Interviewer: The target is a bacterial glycosyltransferase family 2 protein.

Target sequence: MTQIKDIPLVSVIIPMYNAEKFIQETLHSVLAQTYPAFEVIVVDDRSSDDSVLLVQAMIETDSRIRFLQNKVNAGVAVARNAGVAAARGRFISFLDADDLWLPNKLAKQVDFMLQQGHAFTFSSYQFADENGRPIKSPVHVPSKISYQEALRNHTIWTSTVMLDLEQLTKSQIEMPNVRKGQDTATWWKILKVTGHAYSIDEVLSLYRRTPASLSANKFAAIKRTWNLFRNVEGLTFGQTVLPFLGYAFHAIKRRV

Starting minibinder: MKLKIEKVPNKIILTDENGNVVAVITAMIYKKKGKYYVDGFYMYPLNDDEAAYRKPKKYVKASKNKKEAEKKYKKLLEKYLKLFEKKKK

Predicted structure:
């Protein structure tokens, strides 16, 4: 044998708020991973539905599931940061409480990061309906992306991300507490440290769309993104124009 | 297509001759009010097949101890393996 197999721990961070419809399926997609070495940290943001009871029932029979609860309803960034703070793994992955991973996601992404030495990776993904059935063509992502490219193309989707804590600190991956775009702002922050993020152009994650999300106003999203550039990232007007136009182009292209 | 079947604790992993994962069949055991329940599902990777992630039919049946639930879990896994093999051409 010419190589010792390395099986580092992955911490899977799942922020949860009123996810009773999906949370057990989402957790099950993690438990179905072919990669063996993970923990799952569910961070409840003060759910009022049956979400907490459903997670507790699963914890009774699987000790890899850990549960944290925010003191107050504080939002997704606070929940994700609490999960990262509690993480014991070398690798951090994020998974939203209504999304799904395909069975080879962790194995492929860990292997990719170990073989190439990448600190920040993501993958292609595909939209799915409420039953997990694909409903659109896959969203293909560039093989690598820099900070400047990521300003123009917001293609890094949170449920595809994996981060290496041997190369990054928990402080460097901490998300700002803003209502919208906290994940995008975080990727920009990390890219300033890593230079690039690298991708696997395979669908490893499913983005579950609800009827409410299908009716979302895309022009409102574009306006909120201008604010993200100007007020969260702090870019000047001149620094914002080209990235904003690039964002709009790529956002429209992905929807077709 | 010739599938390699790997049975490991709590799941069945199916791979093709190139080493690609074709499906993972799994089930979940959970405890509620002192009883054990089995609920399971299986997932297909999105290779050239539109067959999406599949939830099993809801066959939640209570068992009074973990050992009994594990027997039902294993039977459920084998049932879904047979259904998957029947569906493949």
């Amino acid at each position: 044998m010419t190589q010792i197999k390395d099986i580092p721990l992955v911490s899977v961070i799942i922020p949860m708020y009123n996810a009773e419809k999906f949370i057990q399926e989402t957790l099950h997609s993690v438990l179905a991973q072919t990669y063996p070495a993970f923990e799952v940290i569910v961070v409840d943001d003060r759910s009022s539905d049956d979400s907490v009871l459903l997670v507790q029932a699963m914890i009774e029979t699987d000790s890899r599931i850990r549960f944290l609860q925010n003191k107050v309803n504080a939002g997704v960034a606070v929940a994700r940061n609490a999960g990262v703070a509690a993480a014991r793994g070398r690798f951090i992955s994020f998974l939203d409480a209504d999304d799904l991973w395909l069975p080879n996601k962790l194995a492929k992404q860990v292997d990719f990061m170990l073989q190439q030495g990448h600190a920040f990776t993501f993958s292609s993904y595909q939209f799915a309906d409420e039953n997990g059935r694909p409903i659109k063509s896959p969203v293909h992502v560039p093989s690598k992306i820099s900070y400047q490219e990521a300003l123009r193309n917001h293609t890094i989707w949170t449920s595809t991300v994996m981060l290496d804590l041997e190369q990054l600190t928990k402080s460097q991956i901490e998300m700002p507490n803003v209502r919208k775009g906290q994940d995008t702002a975080t990727w920009w922050k990390i890219l300033k440290v890593t230079g690039h993020a690298y991708s696997i152009d395979e669908v490893l994650s499913l983005y579950r769309r609800t009827p409410a999300s299908l009716s979302a106003n895309k022009f409102a999203a574009i306006k909120r993104t201008w604010n993200l550039f100007r007020n969260v990232e702090g870019l000047t007007f001149g620094q914002t124009v080209l990235p904003f136009l690039g964002y709009a182009f790529h956002a429209i292209k992905r929807r077709v | 297509m010739k599938l390699k079947i790997e049975k490991v604790p709590n799941k069945i992993i199916l791979t093709d001759e190139n080493g690609n994962v074709v499906a993972v069949i799994t089930a979940m055991i959970y405890k509620k009010k002192g009883k054990y329940y089995v609920d399971g599902f299986y997932m297909y990777p999105l290779n050239d097949d539109e067959a999406a992630y599949r939830k099993p039919k809801k066959y939640v049946k209570a068992s009074k101890n973990k050992k009994e639930a594990e027997k039902k879990y294993k039977k459920l896994l084998e049932k879904y393996l047979k259904l998957f093999e029947k569906k493949k051409k």

Designer: Every structure and binding outcome here is predicted, and none is measured.

Interviewer: The first trial makes Thr15→Trp + Tyr44→Phe + Lys89→Gln in the binder. What happens?

Designer: Tyr44, on strand 5, only grazes target Leu102, while Thr15 and Lys89 have no stable contact. The variant is predicted to bind better and becomes the running best. Trp15 rests against target Thr34, and Phe44 brushes target Leu102 and Pro103. The large indole may add buried surface, though no substitution can be credited alone.

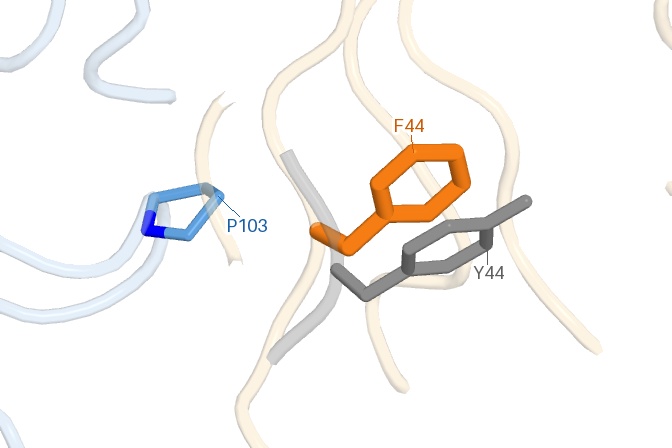
Tyr44→Phe beside target Pro103, with the old side chain gray, the new one orange and target residues blue. Here and below, any dashes link polar atoms that lie close in one sampled model; the description keeps to bonds found in a majority of the models.

Interviewer: What about Ile13→Pro + Leu46→Tyr?

Designer: Ile13, on strand 2, meets target Thr34, and loop residue Leu46 lies against target Gln126, Pro134 and Val203. This pair is predicted to bind far worse and is dropped. The model cannot place the binder reliably. Proline may disrupt the strand's hydrogen bonding, or tyrosine may crowd the loop.

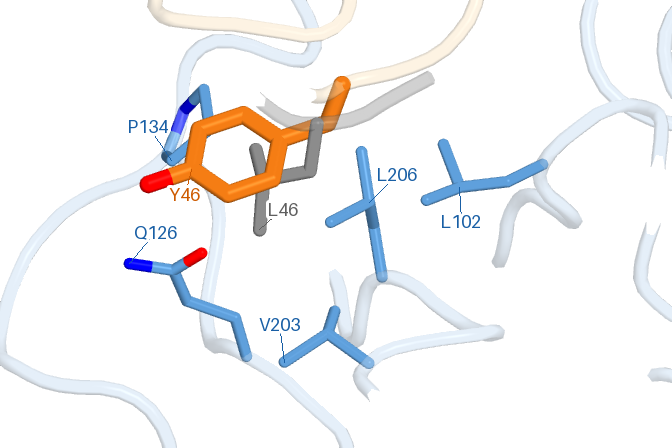
Leu46→Tyr among target Leu102, Gln126, Pro134, Val203 and Leu206.

Interviewer: And Lys11→Leu + Glu50→Asp?

Designer: Lys11, on strand 2, hydrogen-bonds to the backbone of target Leu31 and Gln33, while loop residue Glu50 skims target Arg133 and Pro134. By the model, the variant is much less likely to bind, so the running best stays. No dependable pose emerges. A plausible cause is that leucine's side chain cannot donate those hydrogen bonds.

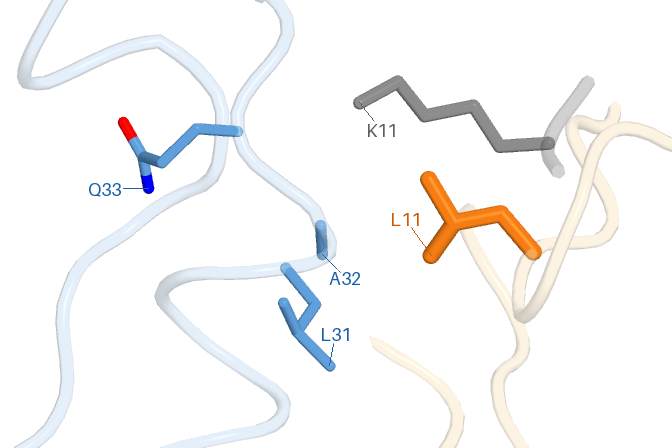
Lys11→Leu near target Leu31, Ala32 and Gln33.

Interviewer: How does Met43→Phe + Ala51→Asn fare?

Designer: Met43, on strand 5, sits against target Ser29 and Ala32, and loop residue Ala51 against target Gly132 and Arg133. The design is predicted to bind worse and is set aside. Phe43 has no lasting contact, and Asn51 just brushes target Arg133. Perhaps neither larger side chain fits where its predecessor sits.

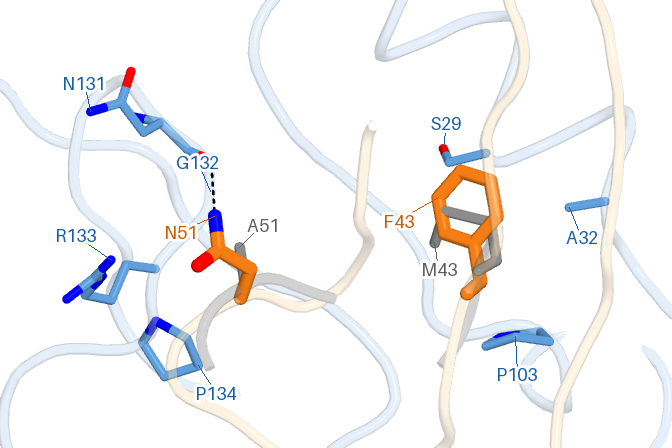
Met43→Phe + Ala51→Asn, with target residues including Ser29, Ala32, Gly132 and Arg133.

Interviewer: What does Phe41→Pro do?

Designer: Phe41, in the loop before strand 5, leans on target His28. The variant is predicted to bind better and is carried forward. Pro41 makes no steady contact, but the pose shifts: binder Asp39 gains a hydrogen bond to target Gln24, and binder Met28 reaches target Thr61. Proline restricts the backbone, which may favor this new seating.

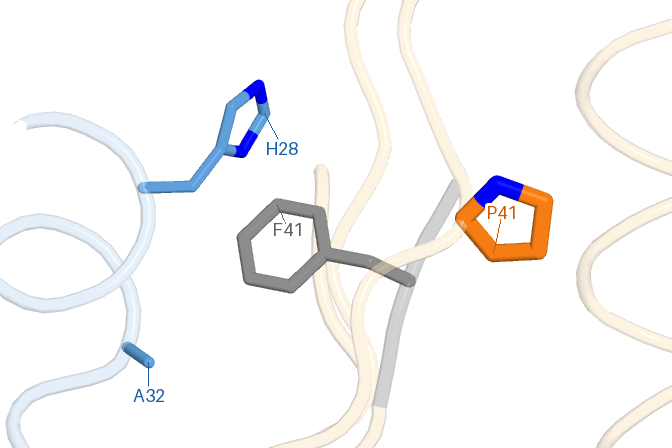
Phe41→Pro beside target His28 and Ala32.

Interviewer: And Lys32→Arg?

Designer: Lys32, on strand 3, lightly touches target Asp50. The design is predicted to bind about as well, so lysine stays. Arg32 lies against target Leu53, but this swap keeps the charge and seems to add little.

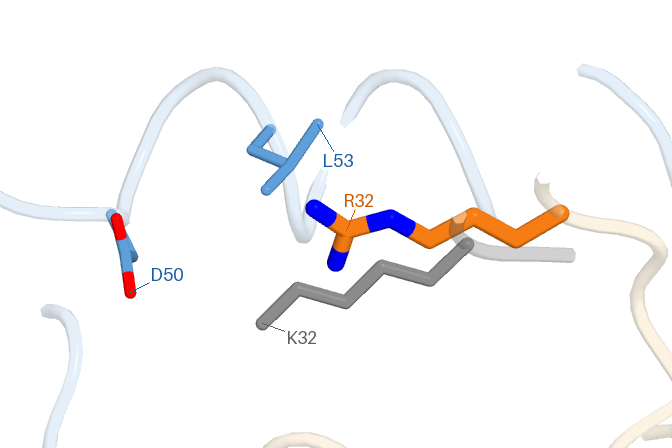
Lys32→Arg near target Asp50 and Leu53.

Interviewer: What comes of Asn10→Asp + Ile13→Trp + Trp15→Ser?

Designer: Loop residue Asn10 grazes target Thr61. Ile13 now only brushes target Thr34, which Trp15 covers. The model makes this variant much less likely to bind, and it is discarded. Its placement is uncertain, so contacts offer no explanation, though moving the bulky ring along strand 2 could spoil the fit.

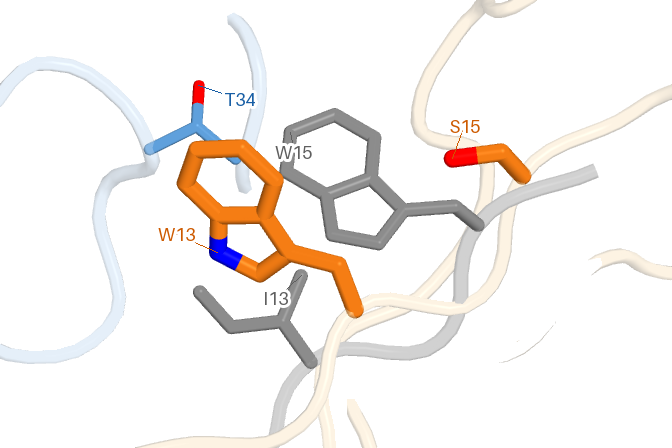
Ile13→Trp + Trp15→Ser around target Thr34.

Interviewer: What about Thr26→Asn + Tyr42→His?

Designer: Thr26, on strand 3, hydrogen-bonds to target His28 and touches target Ala32. Tyr42, on strand 5, lies over target Glu25 and His28. The pair is predicted to bind far worse and is not kept. His42 retains both partners, but Asn26 bonds to the backbone of target His28 and loses Ala32. Threonine's branched shape and methyl group may suit both the strand and that small alanine, although His42 could share the blame.

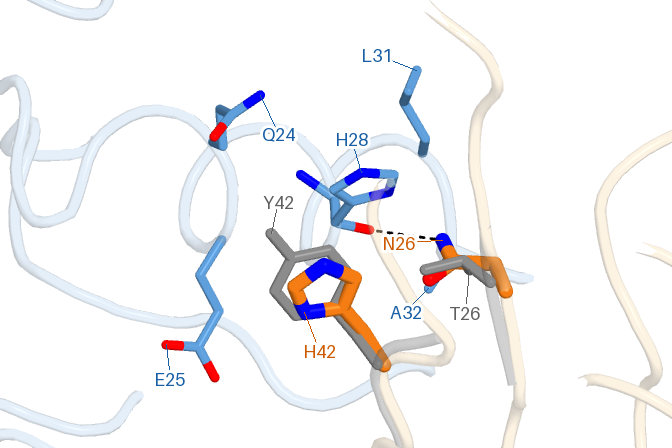
Thr26→Asn + Tyr42→His, with target residues including Glu25, His28 and Ala32.

Interviewer: And Tyr42→Arg + Phe44→Trp?

Designer: Both old rings contact target Glu25 and His28, and in the shifted pose Phe44 also covers target Ser29, Ala32 and Pro103. This variant is predicted to bind worse, so both rings stay. Arg42 forms a salt bridge with target Glu25, while Trp44 keeps all its partners except that glutamate. The charge pair may not repay the lost aromatic ring, or tryptophan may be too bulky.

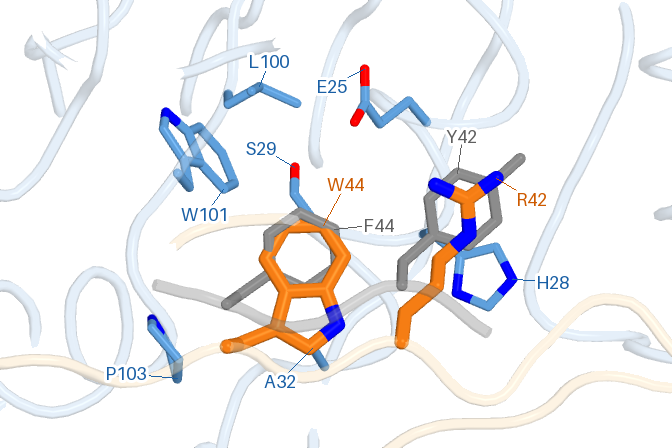
Tyr42→Arg + Phe44→Trp, with target residues including Glu25, His28 and Pro103.

Interviewer: How does Asp39→Ser turn out?

Designer: Asp39, on strand 4, hydrogen-bonds to target Gln24 and His28. By the model, the variant is about as likely to bind, and the running best is unchanged. Ser39 keeps both bonds, and binder Lys58 gains a salt bridge to target Glu20. Hydrogen bonding may matter more than charge at position 39.

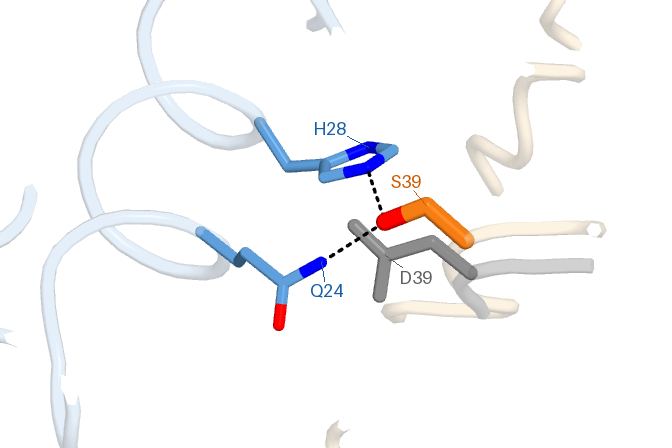
Asp39→Ser beside target Gln24 and His28.

Interviewer: What happens with Met28→His + Tyr30→Lys + Phe44→Gln?

Designer: On strand 3, binder Met28 contacts target Met58 and Thr61, and binder Tyr30 contacts target Ala57. Phe44 spans the patch around target Ala32 and Pro103. The design is predicted to bind far worse and is dropped. It has no trustworthy pose. All three substitutions make packing side chains more polar, which probably erodes the hydrophobic interface.

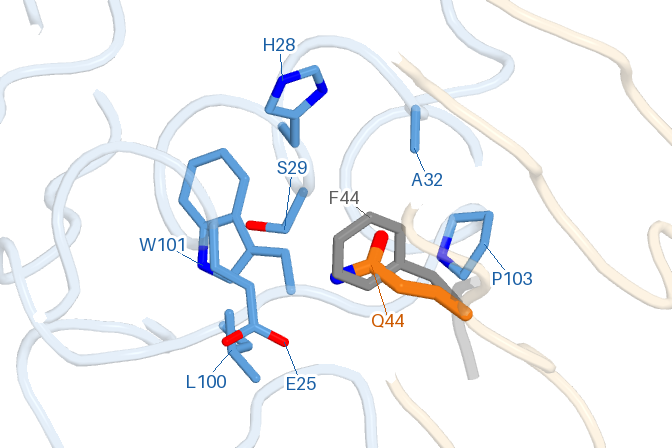
Phe44→Gln, with the variant laid onto the earlier design's pose, near target His28, Ser29, Ala32 and Pro103.

Interviewer: And Leu46→Asn + Ala51→Ile?

Designer: In this loop, Leu46 now only skims target Asn131 and Pro134, and Ala51 has no regular partner. The variant is more likely to bind, by the model, and becomes the running best. Asn46 nestles against target Pro103 and Asn104, hydrogen-bonding to the latter's backbone. Binder Tyr53 gains contact with target Leu100 and a hydrogen bond to target Glu25. The amide may anchor the loop, though Ile51, without steady contacts of its own, could help shape it.

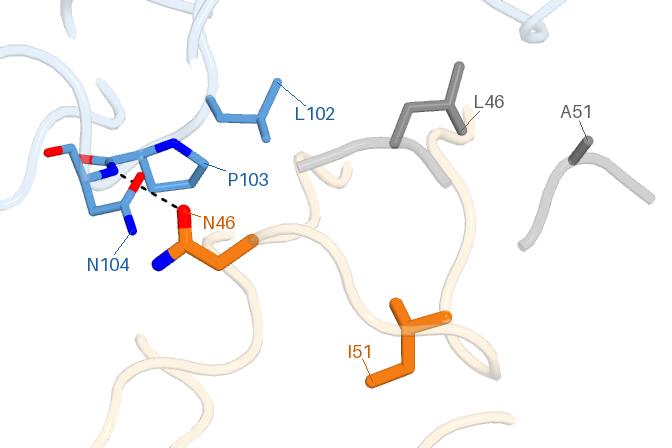
Leu46→Asn + Ala51→Ile, with the old binder laid onto the new pose, near target Leu102, Pro103 and Asn104.

Interviewer: What about Asp39→Ser + Glu68→Lys?

Designer: Asp39 still bonds to target Gln24 and His28, while Glu68, in the binder's helix, has no stable target contact. The pair is predicted to bind far worse and is rejected. This time Ser39 holds target His28 but loses Gln24. Since serine alone is neutral in the earlier design, the charge reversal may act indirectly, or serine may be less tolerable in this one.

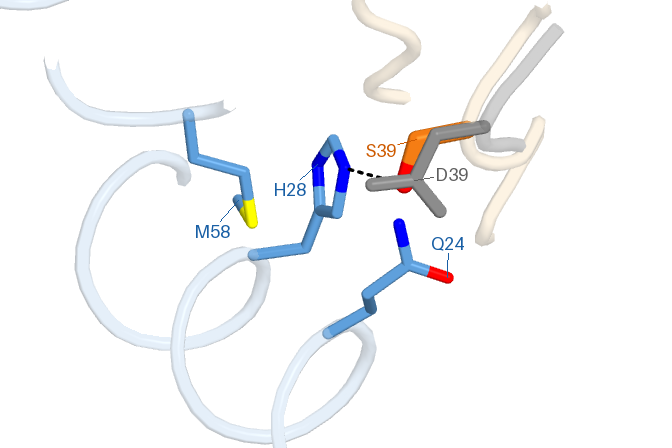
Asp39→Ser near target Gln24, His28 and Met58.

Interviewer: What does Asn47→Asp do?

Designer: Loop residue Asn47 makes glancing contact with target Leu102 and Val203. The variant is less likely to bind, by the model, so asparagine stays. Asp47 loses those contacts, perhaps because a charge is costly beside nonpolar side chains.

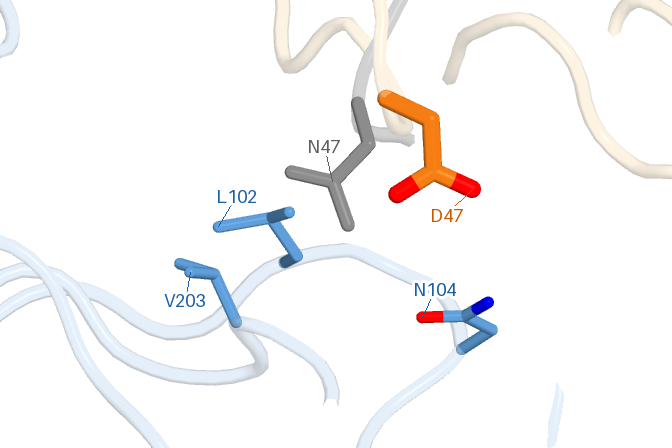
Asn47→Asp near target Leu102, Asn104 and Val203.

Interviewer: And Tyr30→Leu + Tyr53→Ile?

Designer: Tyr30 touches target Ala57. Loop residue Tyr53 bonds to target Glu25 and lies against target Leu100, Asn131 and Gly132. The design is predicted to bind about equally well and is not adopted. Leu30 contacts target Ala57 and Met58, and Ile53 contacts target Glu25 and Leu100. Aliphatic packing, with contacts gained elsewhere, may offset the lost hydrogen bond.

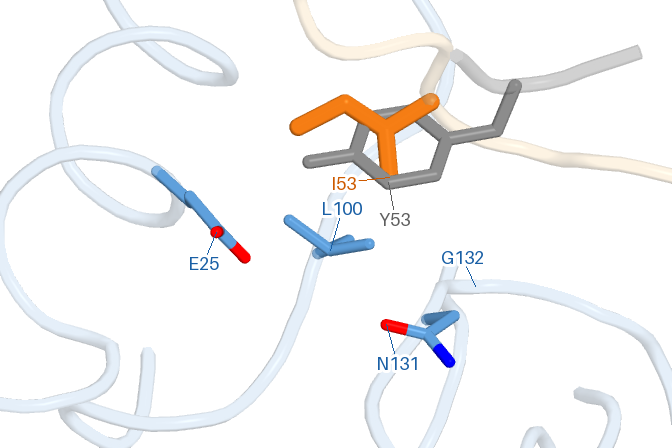
Tyr53→Ile among target Glu25, Leu100, Asn131 and Gly132.

Interviewer: How does Thr26→Asn + Phe44→His fare?

Designer: Both old residues contact target His28 and Ala32, and Phe44 also meets target Ser29 and Pro103. The variant is predicted to bind worse and is left behind. His44 keeps the same partners, while Asn26 again loses target Ala32. That repeated loss points toward threonine mattering, but the more polar ring may also cost something.

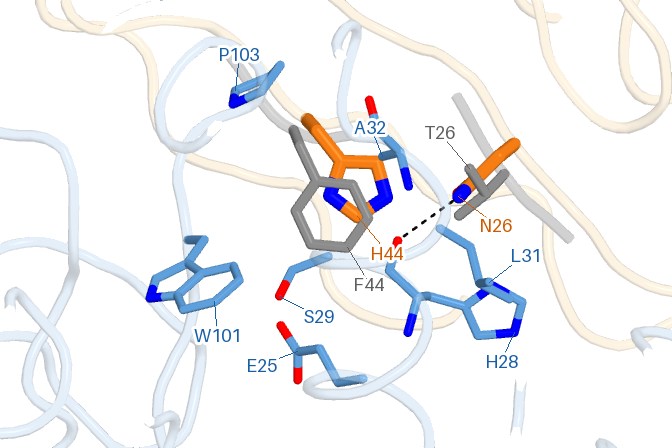
Thr26→Asn + Phe44→His, with target residues including His28, Ser29, Ala32 and Pro103.

Interviewer: Which design is best overall?

Designer: The one carrying Thr15→Trp + Phe41→Pro + Tyr44→Phe + Leu46→Asn + Ala51→Ile + Lys89→Gln. It is predicted to bind far better than the start, with a confidently modelled interface.

Final sequence: MKLKIEKVPNKIILWDENGNVVAVITAMIYKKKGKYYVDGPYMFPNNDDEIAYRKPKKYVKASKNKKEAEKKYKKLLEKYLKLFEKKKQ

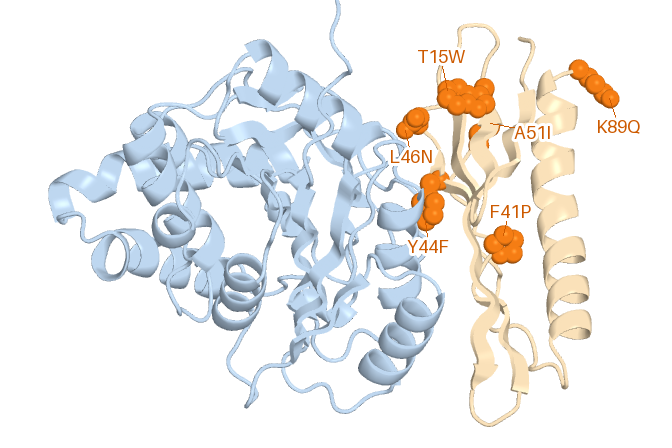
The whole final complex, with the target pale blue, the binder pale orange and side chains that differ from the start as orange spheres.

Interviewer: What does this target want from a binder?

Designer: The predictions favor a sheet lying across the target helix that bears Glu25, His28 and Ala32. On the binder, that means aromatic Tyr42 and Phe44, compact Thr26, and hydrogen bonding from position 39, with Pro41 apparently setting the pose. Binder Met28 and a tyrosine or leucine at 30 extend the packing toward target Ala57 and Met58.

At the edges, the predictions favor side chains that bond to the target's backbone, as binder Lys11 and Asn46 do, and a residue at 53 that covers target Leu100. They disfavor aspartate at 47. Less certainly, because these come in combinations, they disfavor proline or tryptophan at 13, leucine at 11, asparagine at 26, and polar replacements across the hydrophobic contacts at 28, 30 and 44.